Designing a nanobody against an AlpA family regulator

How can a nanobody grip a surface where acidic and basic side chains lie among aromatic rings, prolines and exposed backbone? Polar groups need partners when water is displaced, while nonpolar patches need a close-fitting cover. This site on the AlpA family phage regulatory protein from Burkholderiaceae poses both problems.

Target sequence: MEHQTNAVALHRLPYVCQLTGLRKSTIYSMMRNGEFPRPVQIGRRAVAWRQGDLDAWICTRRPAALPAANALGRRLARNGAVSTENQ

Starting nanobody: QVQLVQSGGGLVQAGGSLRLSCAASVRLSSINVMGWYRQAPGKQRELVADITSSGNTYYADSGKGRFTISRDNAKNTVYLQMNRLKPEDTAVYYCHAGKFTAYFEPAWGQGTQVTVSS

The predicted pose of the binder on its target:
């Protein structure tokens, strides 16, 4: 089964937060630092992100550094789940 | 378009060090990520290291602990310091720059040969 991303699709902020797992404040902080794609204006007070720009950003994501084995083990045991993504 | 000019490289004995430089034709703040790939004969081009506009760095396992990437915004230049070089590091090293937009084709430098003799 093939899945094609529509590179010209536009997404409002709530979807972008869901798609990336980032909070609104993080997205805006990252944009100010040049670390996240800028949106396009779609109305007088409305912005949205192109899927293609989000894809370009996603392609630059790198594997997270693994914490030291004892530190990771403590986090897994304490929380019952892995919480190392989205750093 | 962004132009990248590389310098550095050359022949070095195993255990030696080299520093690669990559100067951009634009301010580094207008580029989201810069770094180096390398390609040895008969192998695919592979990422070595990159650095984002905010200074976040990534190192591939092949150079982790031996290579350091840094940036100098005043000179519009990114550096790759390579220490404790091994013959396996022999390759053509290409500087790379990208933006977070589908409409920007990544920029590449001309390539710099690094040769590490045993």
């Amino acid at each position: 089964m093939e899945h094609q991303t529509n590179a010209v699709a536009l997404h409002r902020l709530p979807y972008v937060c869901q798609l990336t797992g980032l909070r609104k404040s993080t997205i805006y902080s990252m944009m100010r630092n040049g670390e996240f794609p800028r949106p396009v204006q779609i109305g007088r007070r409305a912005v949205a992100w192109r899927q293609g720009d989000l894809d370009a950003w996603i392609c630059t994501r790198r594997p997270a550094a693994l914490p030291a084995a004892n530190a990771l083990g403590r986090r897994l045991a304490r929380n019952g789940a892995v919480s190392t993504e989205n750093q | 378009q962004v132009q990248l000019v590389q310098s550095g490289g050359g022949l070095v004995q195993a255990g030696g060090s080299l520093r690669l430089s990559c100067a951009a034709s634009v301010r580094l703040s207008s580029i989201n990520v810069m770094g180096w790939y390398r390609q040895a004969p008969g192998k695919q081009r592979e990422l070595v290291a990159d650095i984002t506009s905010s200074g976040n760095t990534y190192y591939a396992d092949s150079g982790k602990g031996r290579f350091t990437i840094s940036r100098d915004n005043a000179k519009n230049t990114v550096y790759l310091q390579m220490n404790r070089l091994k013959p396996e590091d022999t390759a053509v090293y290409y500087c790379h720059a990208g933006k977070f937009t589908a409409y920007f084709e990544p920029a590449w430098g001309q390539g710099t040969q690094v040769t590490v003799s045993s």

None of these nanobodies has been made or assayed; all structures and binding effects are computed. Numbering is sequential along each chain and follows no antibody scheme. Residues belong to the nanobody unless marked as the target's.

At the start, CDR2 hydrogen bonds to target N33, G34 and E35, D50 forms a salt bridge with target R62, and CDR3 covers the region around target W57. Each variant is built on and compared with the template, the best design so far.

Which label fits F100W with T101S: beneficial, detrimental or neutral?

Prediction: Beneficial. In CDR3, W100 adds packing against target G34 and A56 and hydrogen bonds to target T60, which a phenylalanine side chain cannot do. S101 gives up threonine's bond to target D53, and N32, S53 and S54 also lose hydrogen bonds. The larger ring may outweigh these losses, though neither mutation is tested alone. Both enter the template.

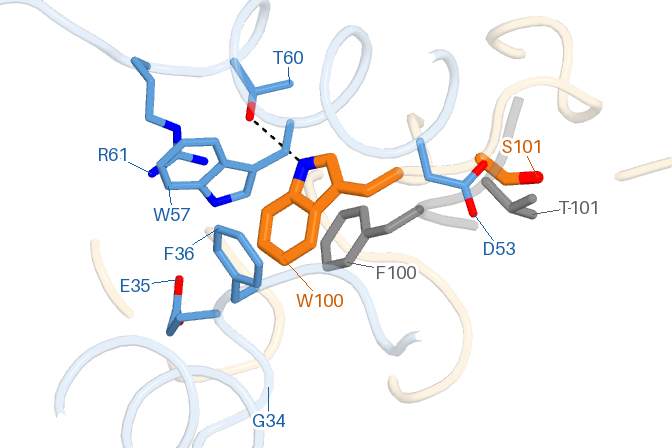
F100W and T101S near target E35, D53, W57 and T60, with old side chains gray, new ones orange and target residues blue. Throughout, dashed lines are the polar contacts of just the one model drawn; the text counts only contacts that most of the models share.

With S53H and A102Q, is binding tightened or loosened?

Prediction: Loosened, by the look of it. In the template, S53 in CDR2 bonds to the backbone of target G34, while A102 in CDR3 rests on target G52. Larger polar groups may fit poorly, but the variant's placement is uncertain.

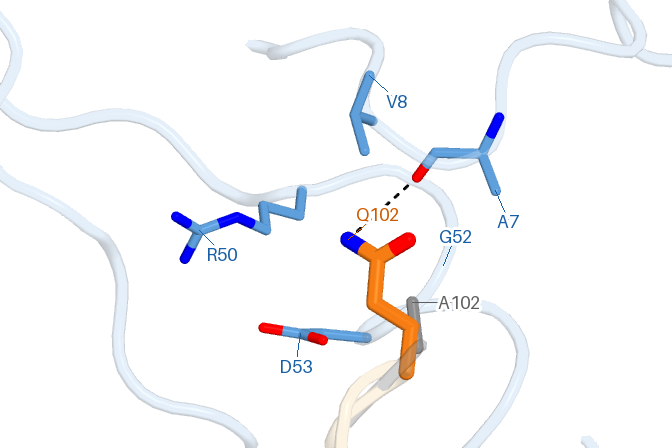
A102Q near target R50, G52 and D53.

Is binding lost with N32Q and Y58F?

Prediction: Yes, it declines sharply. N32 in CDR1 only grazes target G34, whereas Y58 in CDR2 lies against target R62 and P63. Both mutations are conservative, and with no reliable pose the contacts leave this large drop unexplained.

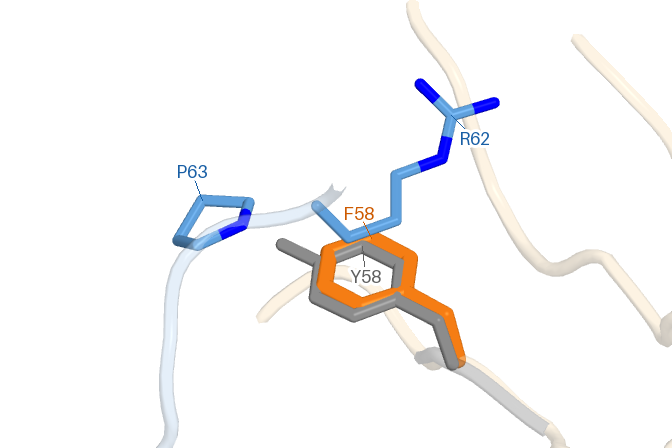
Y58F laid onto the template's pose beside target R62 and P63.

Are Y58V and S101H together beneficial, detrimental or neutral?

Prediction: Strongly detrimental. Valine removes the ring covering target R62 and P63, and histidine adds bulk where S101 skims target G52, D53 and A56. Lost packing is plausible, although no dependable structure shows it.

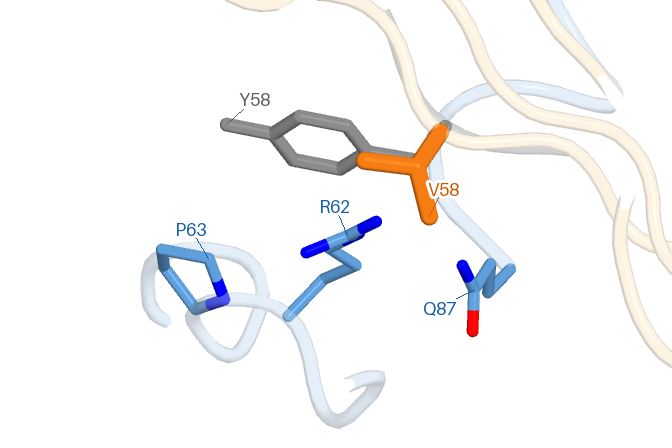
Y58V overlaid on the template's pose near target R62 and P63.

Do K99E and A102F tighten or loosen binding?

Prediction: They appear to loosen it greatly, leaving the pose unresolved. K99 in CDR3 merely brushes target A56, but reversing its charge could repel target D53. Phenylalanine may also sit badly where alanine meets target G52.

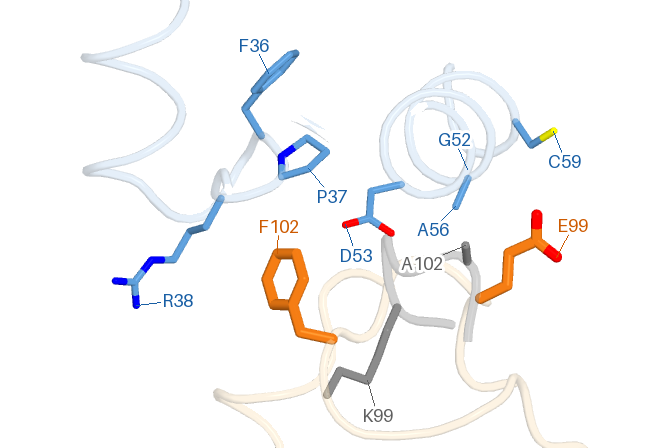
A102F and K99E on the template's pose near target G52, D53 and A56.

Is binding lost with S53V and Y58N?

Prediction: Yes, it falls steeply. Valine lacks serine's hydroxyl, a likely partner for the backbone of target G34, and asparagine offers target R62 and P63 no aromatic face. Either could matter; the new contacts are uncertain.

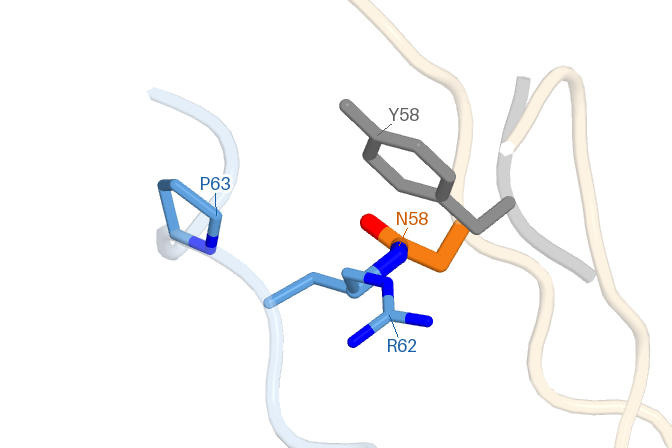
Y58N beside target R62 and P63.

Which describes N56S with Y103Q: beneficial, detrimental or neutral?

Prediction: Detrimental, by a wide margin. N56 in CDR2 hardly reaches target E35, while Y103 in CDR3 leans on target R50. Removing that ring from the arginine may be costly, but the variant cannot be placed reliably.

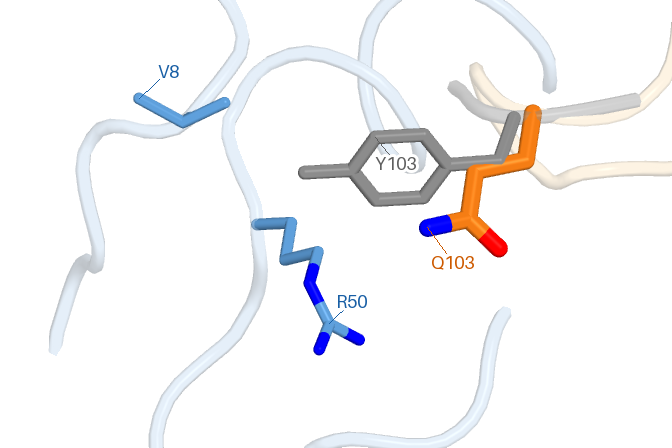
Y103Q near target V8 and R50.

With S53L and S101I, is binding tighter or looser?

Prediction: Looser, it seems. L53 loses serine's bond to target G34 and finds no lasting replacement, while I101 only grazes target D53 and A56. Y103 also shifts from target R50 to target A7. The added hydrocarbon apparently buys little packing.

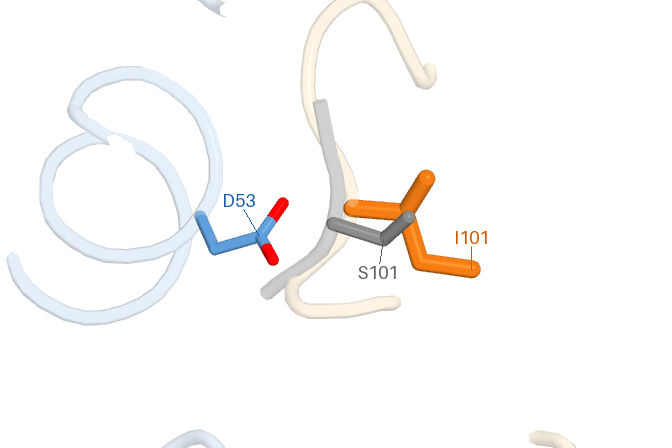
S101I beside target D53.

Does binding suffer with T52Y and Y58D?

Prediction: Yes, severely, and no clear pose emerges. A bulky ring replaces T52, which bonds from CDR2 to target E35, and aspartate replaces the ring on target R62 and P63. An opposite charge near the arginine seems insufficient to compensate.

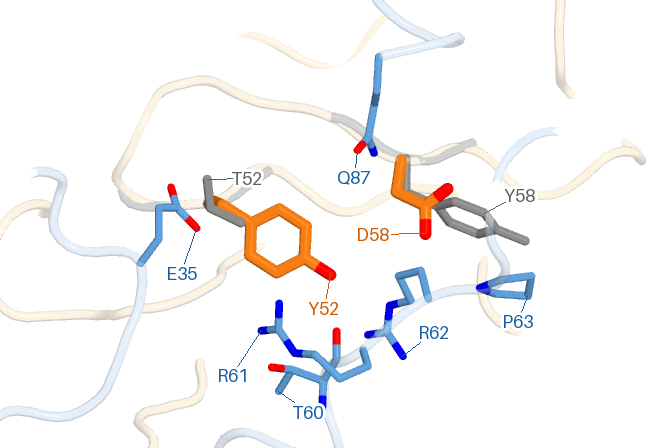
Y58D and T52Y on the template's pose near target E35, R62 and P63.

Is D50A with Y103S beneficial, detrimental or neutral?

Prediction: Highly detrimental. Alanine cannot keep the CDR2 salt bridge to target R62, and serine lacks the ring that meets target R50. Giving up partners for both arginines may explain the drop, though the geometry is unsettled.

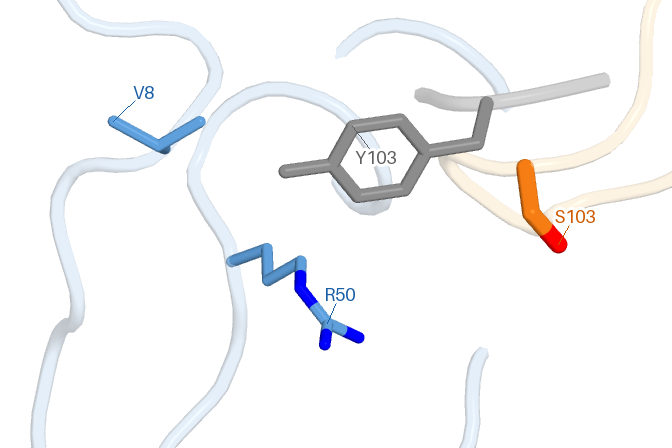
Y103S overlaid on the template's pose near target V8 and R50.

With W100L and Y103D, is binding tightened or loosened?

Prediction: Much loosened, apparently, with no trustworthy pose. Leucine lacks tryptophan's breadth and its hydrogen bond donor for target T60. Aspartate could in principle pair with target R50, but sacrifices tyrosine's packing there.

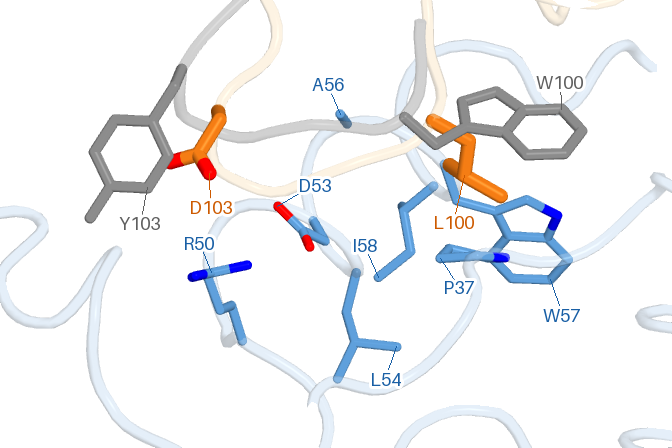
W100L and Y103D on the template's pose near target P37, R50 and W57.

Is binding lost with V33A and W100F?

Prediction: Yes, it drops heavily. Restoring phenylalanine removes the side chain that bonds to target T60. V33 in CDR1 scarcely meets that threonine but might support the binding loops. Without a firm pose, the blame cannot be divided.

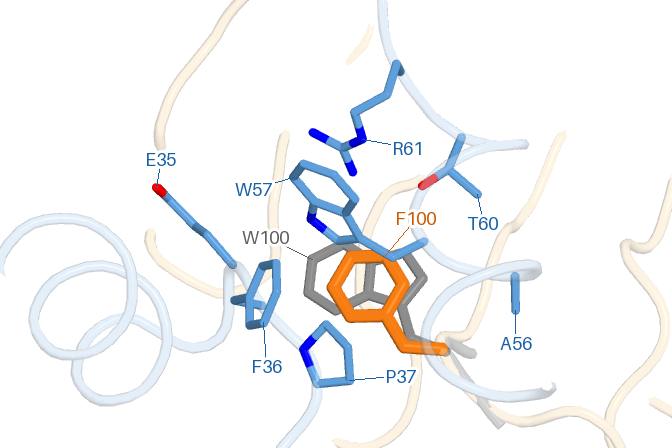
W100F near target P37, W57 and T60.

Which label fits S54G with Y58W: beneficial, detrimental or neutral?

Prediction: Beneficial. In CDR2, G54 trades serine's contacts with target E35 for a backbone-to-backbone hydrogen bond with target G34, while T52 and N56 gain packing against target E35. W58 still covers target R62 and P63. Glycine's flexibility may let the loop settle closer, and the wider ring may also help. Both mutations join the template.

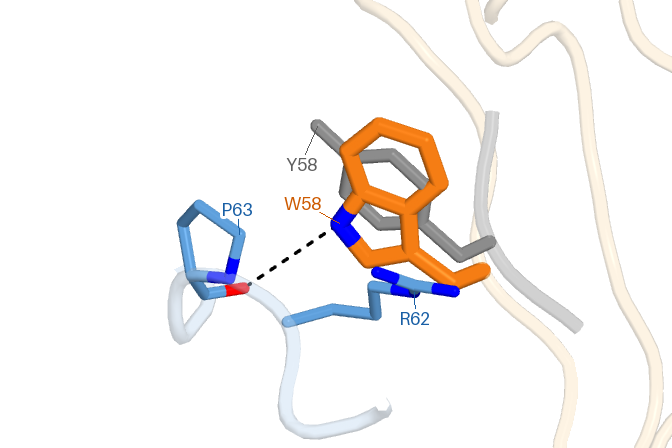
Y58W beside target R62 and P63.

Do N56T and A102W tighten or loosen binding?

Prediction: They tighten it, by the look of it. T56 keeps asparagine's hydrogen bond to target E35 but sheds its packing. W102 retains the contact with target G52 and the backbone bond to target D53, and extends to target A7, V8 and R50. Meanwhile Y103 leaves target R50, and T52 stops packing against target E35. The new ring's reach plausibly repays those losses, though T56 may contribute. Both are carried forward.

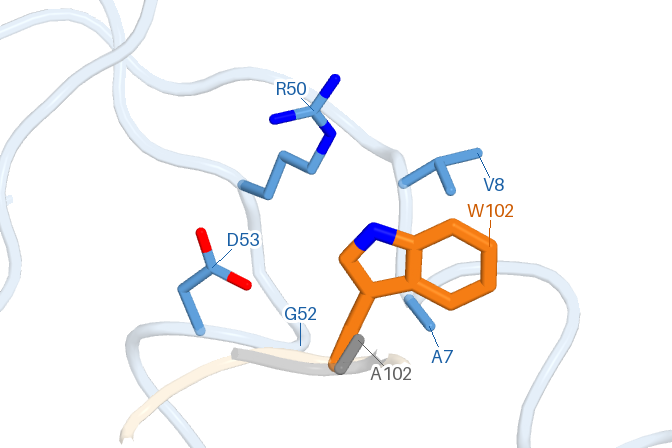
A102W among target A7, V8, R50, G52 and D53.

Is binding lost with S53L and G54H?

Prediction: Yes, it declines greatly. Both template residues bond to the backbone of target G34. Bulky replacements probably obstruct that close approach, although their arrangement is uncertain.

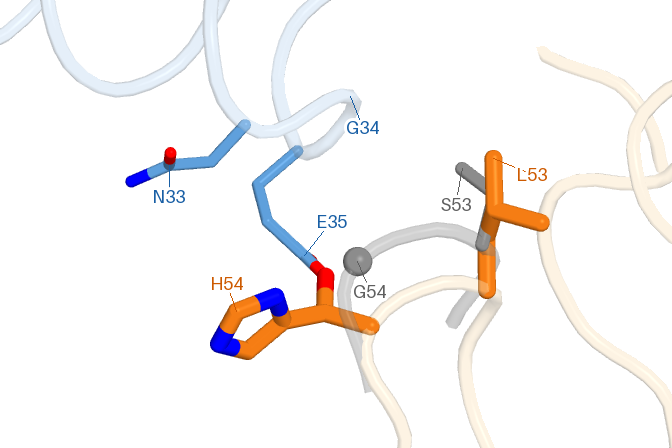
G54H and S53L near target N33, G34 and E35.

Are G54K and S101R beneficial, detrimental or neutral as a pair?

Prediction: Very detrimental, despite the nearby acids, target E35 and D53. No reliable pose results. Lysine may disturb the backbone bond to target G34, and arginine may crowd a spot where serine makes only glancing contact.

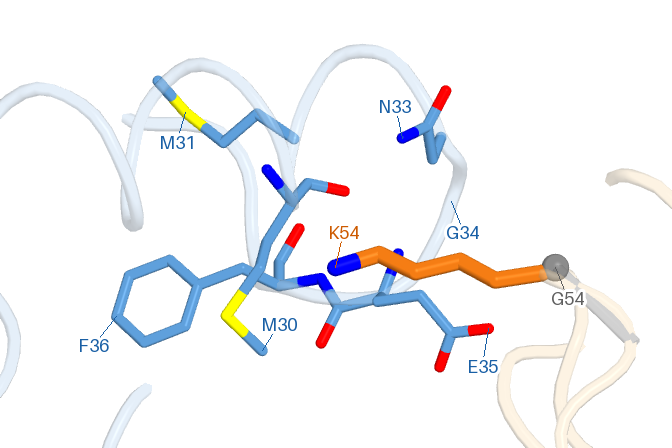
G54K on the template's pose near target N33, G34 and E35.

With T52Q and G54Q, is binding tightened or loosened?

Prediction: Greatly loosened, it appears. Glutamine can form hydrogen bonds, but may be too long to preserve those from T52 to target E35 and G54 to target G34. The modelled complex is too uncertain to confirm this.

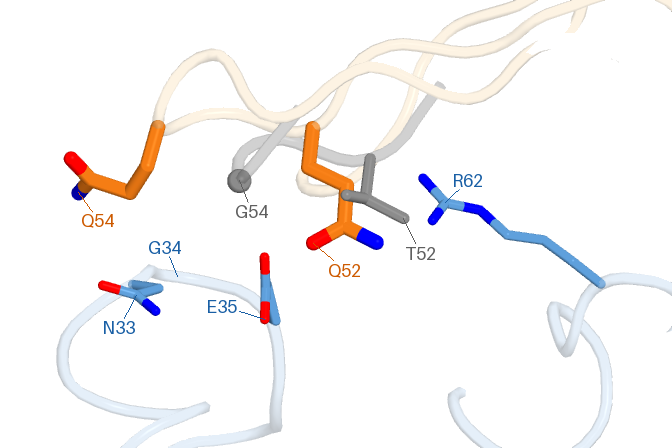
G54Q and T52Q near target G34, E35 and R62.

The best design overall carries S54G, N56T, Y58W, F100W, T101S and A102W. Its interface is modelled with confidence, and it is predicted to bind far better than the starting nanobody.

Final sequence: QVQLVQSGGGLVQAGGSLRLSCAASVRLSSINVMGWYRQAPGKQRELVADITSGGTTWYADSGKGRFTISRDNAKNTVYLQMNRLKPEDTAVYYCHAGKWSWYFEPAWGQGTQVTVSS

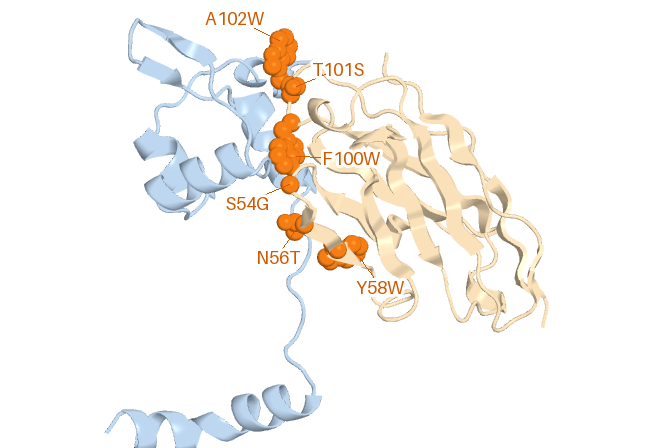
The final complex, with the target pale blue, the nanobody pale orange and side chains that differ from the start as orange spheres.

What does this target want from a binder? The predictions favor broad aromatic side chains on separate patches: W58 on target R62 and P63, with a hydrogen bond to the proline's backbone; W100 across target G34 to P37, A56 and W57, with a bond to target T60; and W102 over target A7, V8, R50 and G52. They also favor compact CDR2 residues, with T52 and T56 bonding to target E35, and S53 and G54 to the backbone of target G34. Acidic D50 and nonpolar framework residue L47 complete the contacts around target R62.

Because the mutations come in pairs, lessons about single positions remain inferences. Still, the predictions argue against bulk at nanobody positions 52 to 54 and 101, against smaller side chains at 58 or 100, and against removing the D50 salt bridge or trading ring packing for a seemingly complementary charge.